# Fitting a minibinder to the small subunit of a nitrite reductase

A binder that meets an exposed β-strand and charged loops has a mixed chemical problem: it must pair with backbone groups, cover nonpolar patches and accommodate charges that would otherwise sit in water. Here that surface belonged to the small subunit of an assimilatory NAD(P)H nitrite reductase from Paenibacillaceae.

Target sequence: MLHPVAEQLVCFYEIGNIDDFPKKVGRVVCVEETEVALFRLDDDQFYAVANRNPHPRGGTLVDGIVSDLFLYDPLYDWKISLVDGTVQAPDRGQVEVYPVVVEGKTVKLGLPACDNFLS

Starting binder, 72 residues: GNVRIDDNGFSLSALIKEYKRRVKFTKKRAGKEFDKYFDSKLKKADKMSLKQVQKELEIMFDLLDEVNRANQ

The predicted pose of the binder on its target:
């Protein structure tokens, strides 16, 4: 599928305050059944990826080391874009990314397939 | 919805552990001529206060960015 979520609804969940997140240190956030690795960068930019390493040997991503807009996997040395989840050449792969917004000091994580009627 | 967040990342010991991970990672990418600098940082790590490790992390964040950009 070339464009799997073009019209998919996104629901934002409050996950905490900016001050709850140390810079560039990954935090595991679980919302419903979705486990996310969340990273706070400079200027209160947040990035969120599925906490599942795309490498064939698996693992998590929360212990990845952030540099610029990339996440470096210290076990396998894969370089993953925090922006679009692509594994950088010469390696190959993809990880799901999720939008994160900050409203005031509140951090909110966007997940697909939310039920808007319950809000 | 049910939201849960891990409780890692803010203790002095957790930040020192993270700092050591980053020093080792940066050392690996910087090249052997910088080993003395990074080894010195590792030797002093366990004696840092919270304020010191926070400052040292910021320095190491910037240094890793510079090393990675130089390797591009």
């Amino acid at each position: 599928m070339l464009h799997p979520v073009a019209e998919q609804l996104v629901c934002f969940y409050e996950i905490g305050n900016i001050d709850d997140f140390p810079k560039k240190v990954g935090r595991v956030v679980c919302v419903e059944e979705t486990e996310v690795a969340l990273f706070r960068l400079d200027d209160d930019q947040f990035y969120a990826v599925a906490n599942r390493n795309p490498h064939p040997r698996g693992g998590t991503l929360v212990d990845g080391i952030v540099s610029d807009l990339f996440l470096y996997d210290p076990l396998y040395d894969w370089k993953i874009s925090l922006v679009d989840g692509t594994v950088q050449a010469p390696d190959r792969g993809q990880v799901e990314v999720y939008p994160v917004v900050v409203e005031g000091k509140t951090v909110k994580l966007g997940l697909p397939a939310c039920d808007n009627f319950l809000s | 919805g049910n939201v849960r967040i891990d409780d890692n990342g803010f203790s002095l010991s957790a930040l020192i552990k993270e700092y050591k991970r980053r020093v080792k990672f940066t050392k690996k990418r910087a090249g052997k001529e910088f080993d003395k600098y990074f080894d010195s940082k590792l030797k002093k790590a366990d004696k840092m206060s919270l304020k010191q490790v926070q400052k040292e992390l910021e320095i190491m964040f910037d240094l890793l960015d510079e090393v990675n950009r130089a390797n591009q």

All structures were predicted, and every verdict on binding was computed from them rather than measured.

In the starting model, a short binder strand paired with the target around Val28 and Cys30, while the binder's first and third helices lay across target residues 23–25 and 63–72. Each trial made swaps in the baseline, the best binder so far.

## Trial 1: Arg4→Val + Arg29→Leu

These swaps brought a large predicted loss. On the binder's strand, Val4 kept the backbone hydrogen bond to target Cys30 but lacked arginine's packing against it. In the first helix, Leu29 no longer reached target Tyr72. Either shortened side chain could have been responsible.

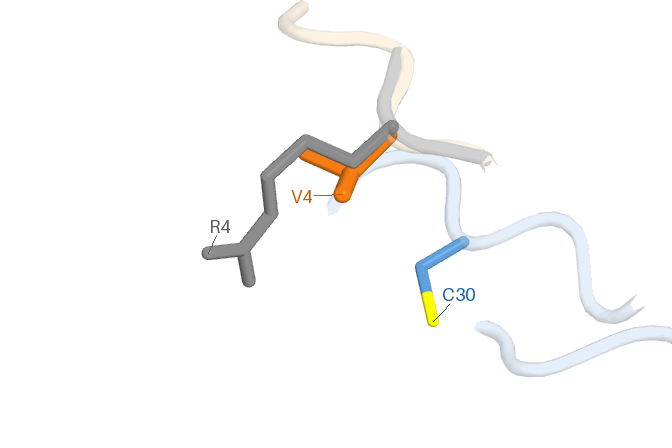
Arg4→Val beside target Cys30, with the old side chain gray, the new one orange and target residues blue. Dashes in these pictures mark polar contacts in a single prediction; the text follows the consensus of the predictions, so the two can differ.

## Trial 2: Val3→Gly + Glu18→Ala

The model judged this pair far less likely to bind. Val3 had packed against target Ile15 and Val31, whereas glycine offered only a backbone hydrogen bond to target Glu14. Ala18, in the first helix, still touched target Val25. Stripping a nonpolar side chain from the strand seemed the likelier cause.

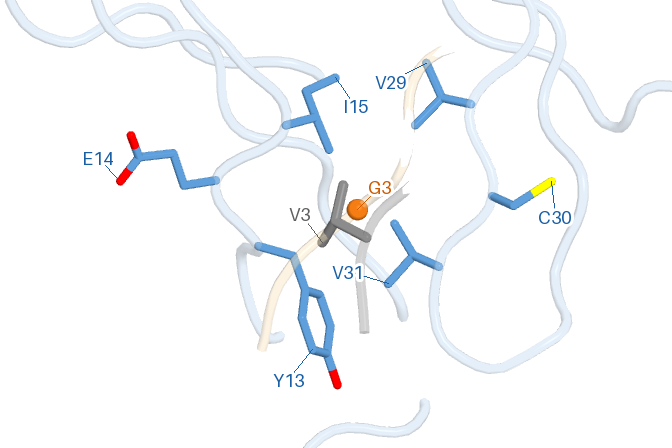
Val3→Gly with target Glu14, Ile15 and Val31.

## Trial 3: Arg22→Tyr + Phe61→Tyr

The two tyrosines gave a predicted gain and entered the baseline. In the first helix, Tyr22 preserved arginine's hydrogen bonds to the backbone of target Lys24 and Val66, and its packing on Ile65. In the third helix, Tyr61 still lay against target Lys23 and Lys24 and added a hydrogen bond to the Lys23 backbone. Tyrosine combines a packing surface with a hydroxyl, and removing a positive charge near lysines may also have helped. Neither swap was tested alone.

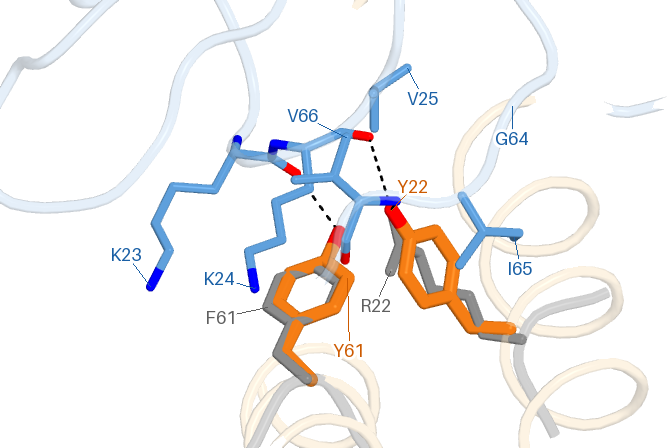
Arg22→Tyr and Phe61→Tyr among target Lys23, Lys24, Ile65 and Val66.

## Trial 4: Gly1→Asn + Glu18→Ala

By the model, this variant was more likely to bind, and it became the baseline. The contacts did not explain why: Asn1, like glycine, only grazed target Tyr13 and Glu32, and Ala18 packed on target Val25 as glutamate had. Alanine's presence here strengthened the case against Val3→Gly in trial 2.

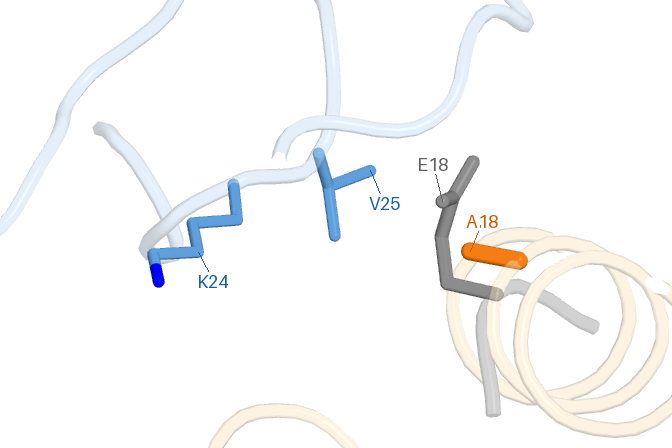
Glu18→Ala next to target Lys24 and Val25.

## Trial 5: Glu58→Phe + Tyr61→Gln

The prediction hardly moved, so the baseline stayed. Phe58, in the third helix, gave up a salt bridge to target Lys23. Gln61 packed only on target Lys24 but retained the hydrogen bond to the Lys23 backbone, suggesting that another donor could stand in for tyrosine.

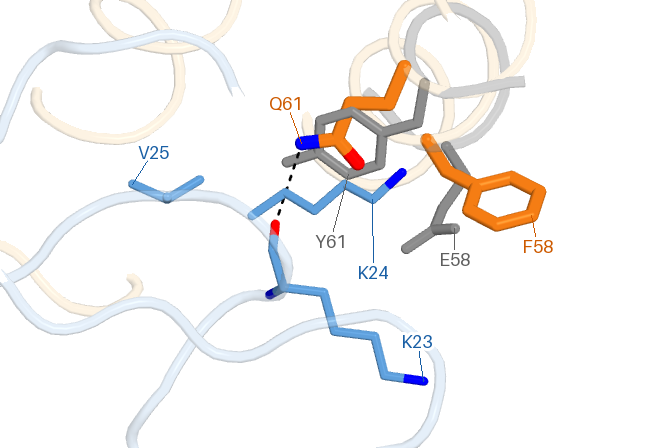
Tyr61→Gln and Glu58→Phe near target Lys23 and Lys24.

## Trial 6: Asp6→Met + Asp65→His

A large predicted loss followed. Just beyond the binder's strand, Asp6 had formed a salt bridge with target Arg27 and hydrogen bonds with Arg27 and Val28. Methionine merely packed on Val28. In the third helix, His65 traded a salt bridge to target Lys24 and a hydrogen bond to Ser67 for a hydrogen bond to Asp68. Two polar networks had been disrupted at once.

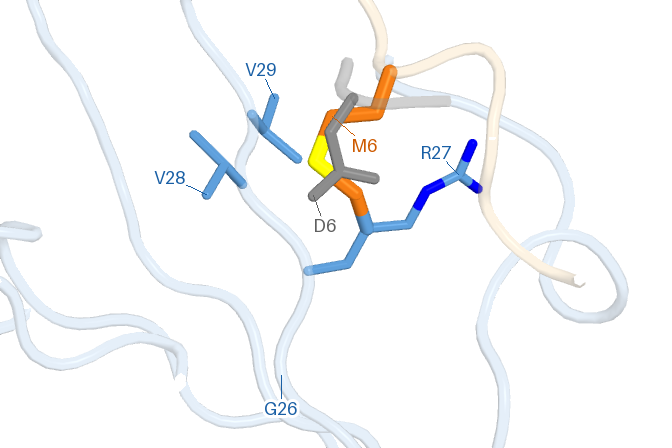
Asp6→Met beside target Arg27 and Val28.

## Trial 7: Ile5→Tyr + Asp65→Tyr

This combination was less likely to bind, according to the model. On the strand, Tyr5 kept isoleucine's contacts with target Phe21, Arg27 and Val29 and reached Ile15, but neighboring Asp6 lost its salt bridge to target Arg27. The larger ring may have disturbed the strand's fit. Tyr65 packed on target Asp68, forfeiting aspartate's bonds to Lys24 and Ser67.

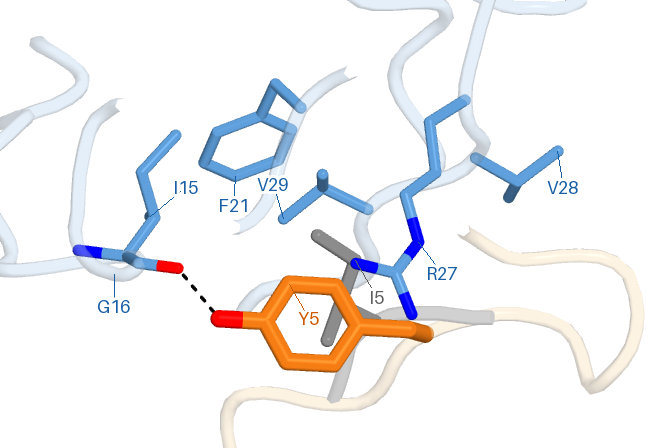
Ile5→Tyr among target Ile15, Phe21, Arg27 and Val29.

## Trial 8: Ile5→Val + Glu58→Lys

Predicted binding stayed level, and neither swap was kept. Val5, β-branched like isoleucine and well suited to a strand, packed on target Ile15 and Val29 while leaving Phe21 and Arg27. Lys58 lost the salt bridge to target Lys23, which again looked dispensable.

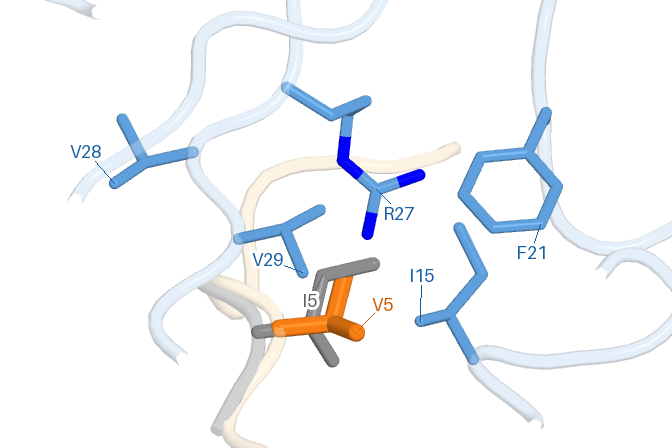
Ile5→Val with target Ile15, Phe21 and Val29.

## Trial 9: Ile5→Val + Arg21→Asp

The model saw little difference from the baseline. Val5 packed as in trial 8. In the first helix, Arg21 had made a salt bridge and a hydrogen bond with target Asp63, which Asp21 only brushed. Binder Lys17 took up a salt bridge to Asp63, possibly compensating.

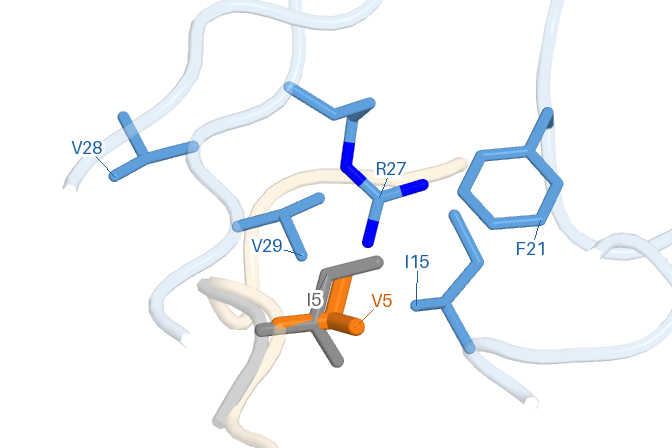
Ile5→Val near target Ile15 and Val29.

## Trial 10: Phe10→Trp + Glu58→Asp

Neither a gain nor a loss was predicted. In the loop after the binder's strand, Trp10 covered target Asp20, Phe21 and Pro22 as phenylalanine had, and added a hydrogen bond to the Asp19 backbone. The shorter Asp58 lost the salt bridge to target Lys23.

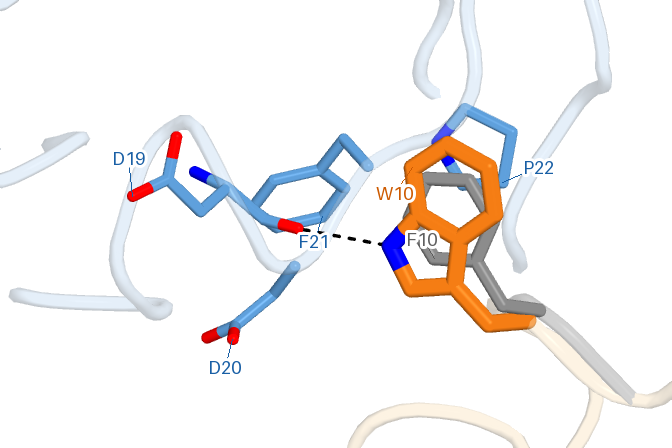
Phe10→Trp against target Asp19, Asp20, Phe21 and Pro22.

## Trial 11: Lys28→Leu + Arg69→His

These swaps left the prediction essentially unchanged. Leu28, in the first helix, dropped a salt bridge to target Asp77, but binder Arg29 supplied another. Near the end of the third helix, His69 replaced arginine's salt bridge to target Asp68 with a hydrogen bond and packing.

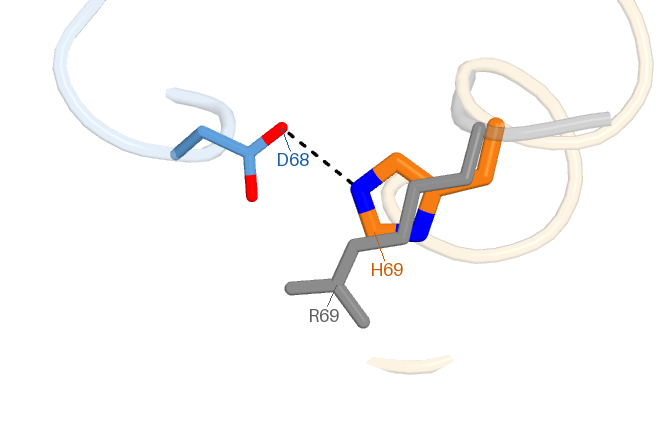
Arg69→His beside target Asp68.

## Trial 12: Ile5→Tyr + Arg21→Phe

The outcome was a predicted loss. Tyr5 hydrogen-bonded to the backbone of target Ile15 but left Phe21, and binder Val3 lost contact with target Tyr13. Phe21 of the binder packed on target Asp63 without arginine's polar bonds. Both variants carrying Tyr5 had now fared worse, which pointed to excess bulk without isolating it.

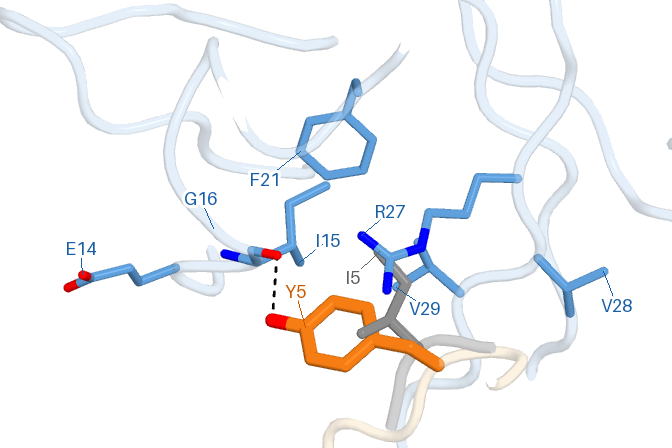
Ile5→Tyr with target Ile15, Phe21, Arg27 and Val29.

## Trial 13: Phe10→Asn + Asn68→Glu

This variant was about as likely to bind as the baseline, by the model. Of phenylalanine's three target partners, Asn10 kept only Pro22, so a ring did not appear essential. In the third helix, Glu68 hydrogen-bonded to target Tyr72 instead of Ser67.

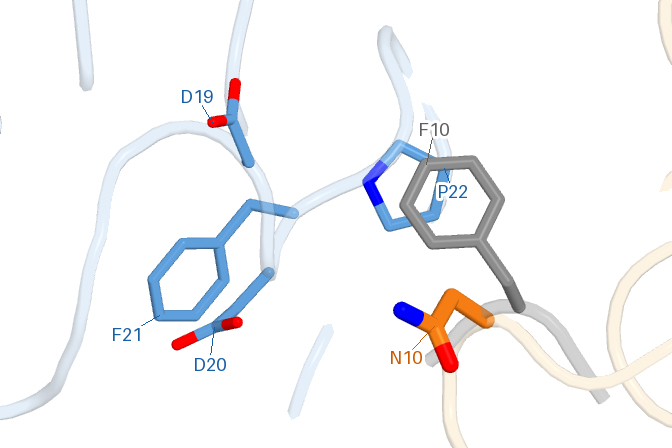
Phe10→Asn near target Asp20, Phe21 and Pro22.

## Trial 14: Ile5→Val + Arg69→Gln

Predicted binding held steady. Val5 again settled on target Ile15 and Val29. Gln69 made no lasting target contact, implying that arginine's salt bridge to target Asp68 contributed little.

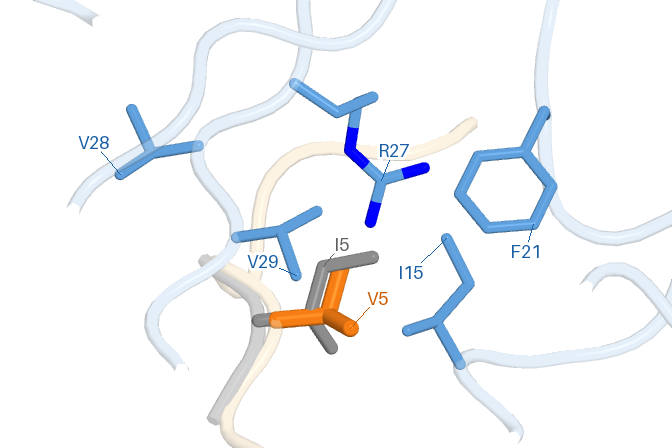
Ile5→Val beside target Ile15 and Val29.

## Trial 15: Asp6→Tyr + Phe25→Tyr

The model rated this pair less likely to bind. Tyr6 kept a backbone hydrogen bond to target Val28 and packed on Val28 and Cys30, but lost all of aspartate's contacts with Arg27. In the first helix, Tyr25 preserved packing on target Ile65, Tyr72 and Asp77 and added a hydrogen bond to Asp77. As in trial 6, losing Asp6 was a plausible cause.

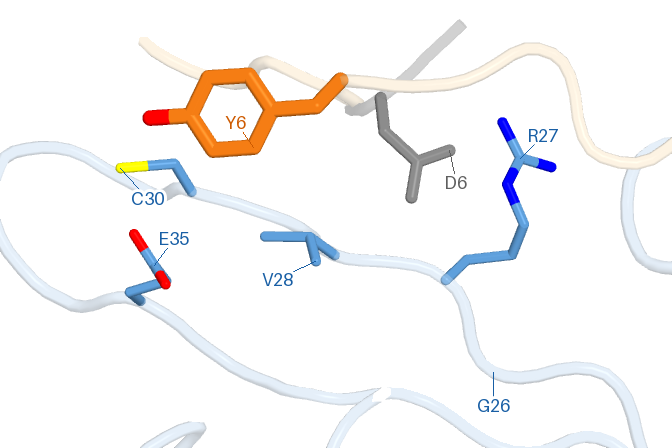
Asp6→Tyr with target Arg27, Val28 and Cys30.

## Trial 16: Arg29→Val + Arg69→Lys

No appreciable change was predicted. Arg29 had only skimmed target Tyr72 in this baseline, and valine made no stable contact. Lys69 kept the positive charge but not the salt bridge to target Asp68. The tolerance at position 29 hinted that Arg4→Val had driven the loss in trial 1, although the baseline had since changed.

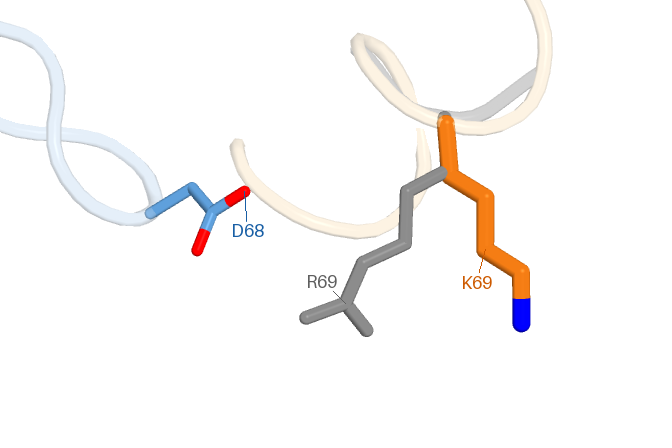
Arg69→Lys near target Asp68.

## Trial 17: Asn8→Asp + Arg21→Gln

The pair produced a predicted loss. In the binder's loop, Asp8 grazed target Arg27 just as asparagine had. Gln21 gave up arginine's bonds to target Asp63, and binder Lys17 stepped in. A similar exchange had been tolerated in trial 9, so the contacts left this loss unexplained.

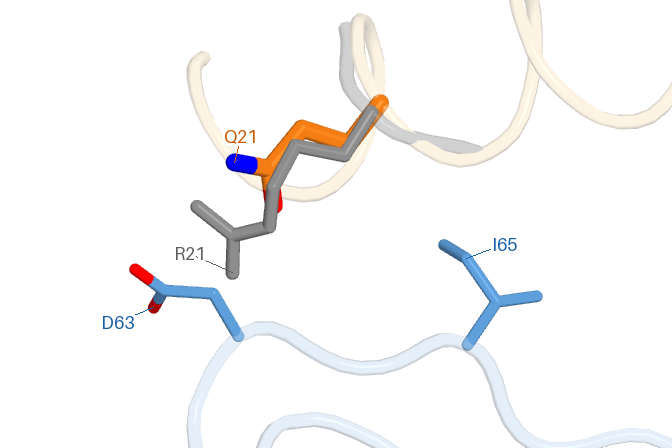
Arg21→Gln beside target Asp63 and Ile65.

## The final design

The best design came from trial 4 and carried Gly1→Asn + Glu18→Ala + Arg22→Tyr + Phe61→Tyr. The model found it far more likely to bind than the starting binder and was confident in its interface.

Final sequence: NNVRIDDNGFSLSALIKAYKRYVKFTKKRAGKEFDKYFDSKLKKADKMSLKQVQKELEIMYDLLDEVNRANQ

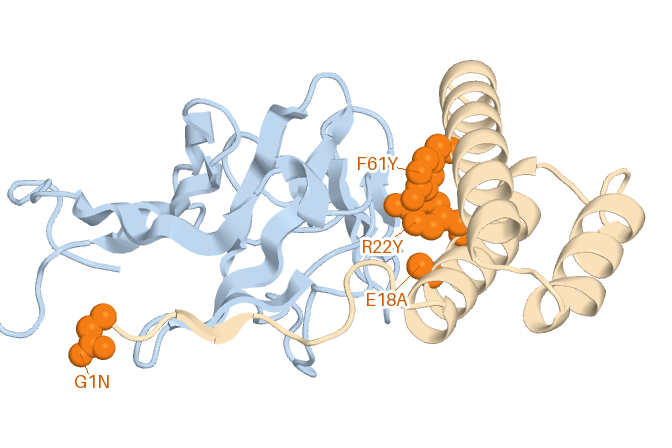
The final complex, with the target pale blue, the binder pale orange and the changed side chains as orange spheres.

## What this target wants

Because swaps came in pairs, these preferences are inferences. Along the binder's strand, the predictions favored a nonpolar side chain at position 3 against target Ile15 and Val31, arginine at 4 over Cys30, and isoleucine or valine at 5 against Val29. They also favored aspartate at 6, bonded to target Arg27 and Val28.

On the helices, they favored tyrosines at binder positions 22 and 61, bonded to the target backbone at Lys23, Lys24 and Val66, though glutamine was tolerated at 61. Alanine sufficed at 18, and Phe25 covered target Ile65 and Tyr72. Aspartate at 65, engaging target Lys24 and Ser67, looked worth keeping, although it was only replaced alongside other suspect swaps.

Binder positions 10, 58 and 69 accepted varied side chains, while the evidence at 21 was mixed. The predictions argued against glycine at 3, valine at 4, tyrosine at 5, and bulky, uncharged replacements for either interface aspartate.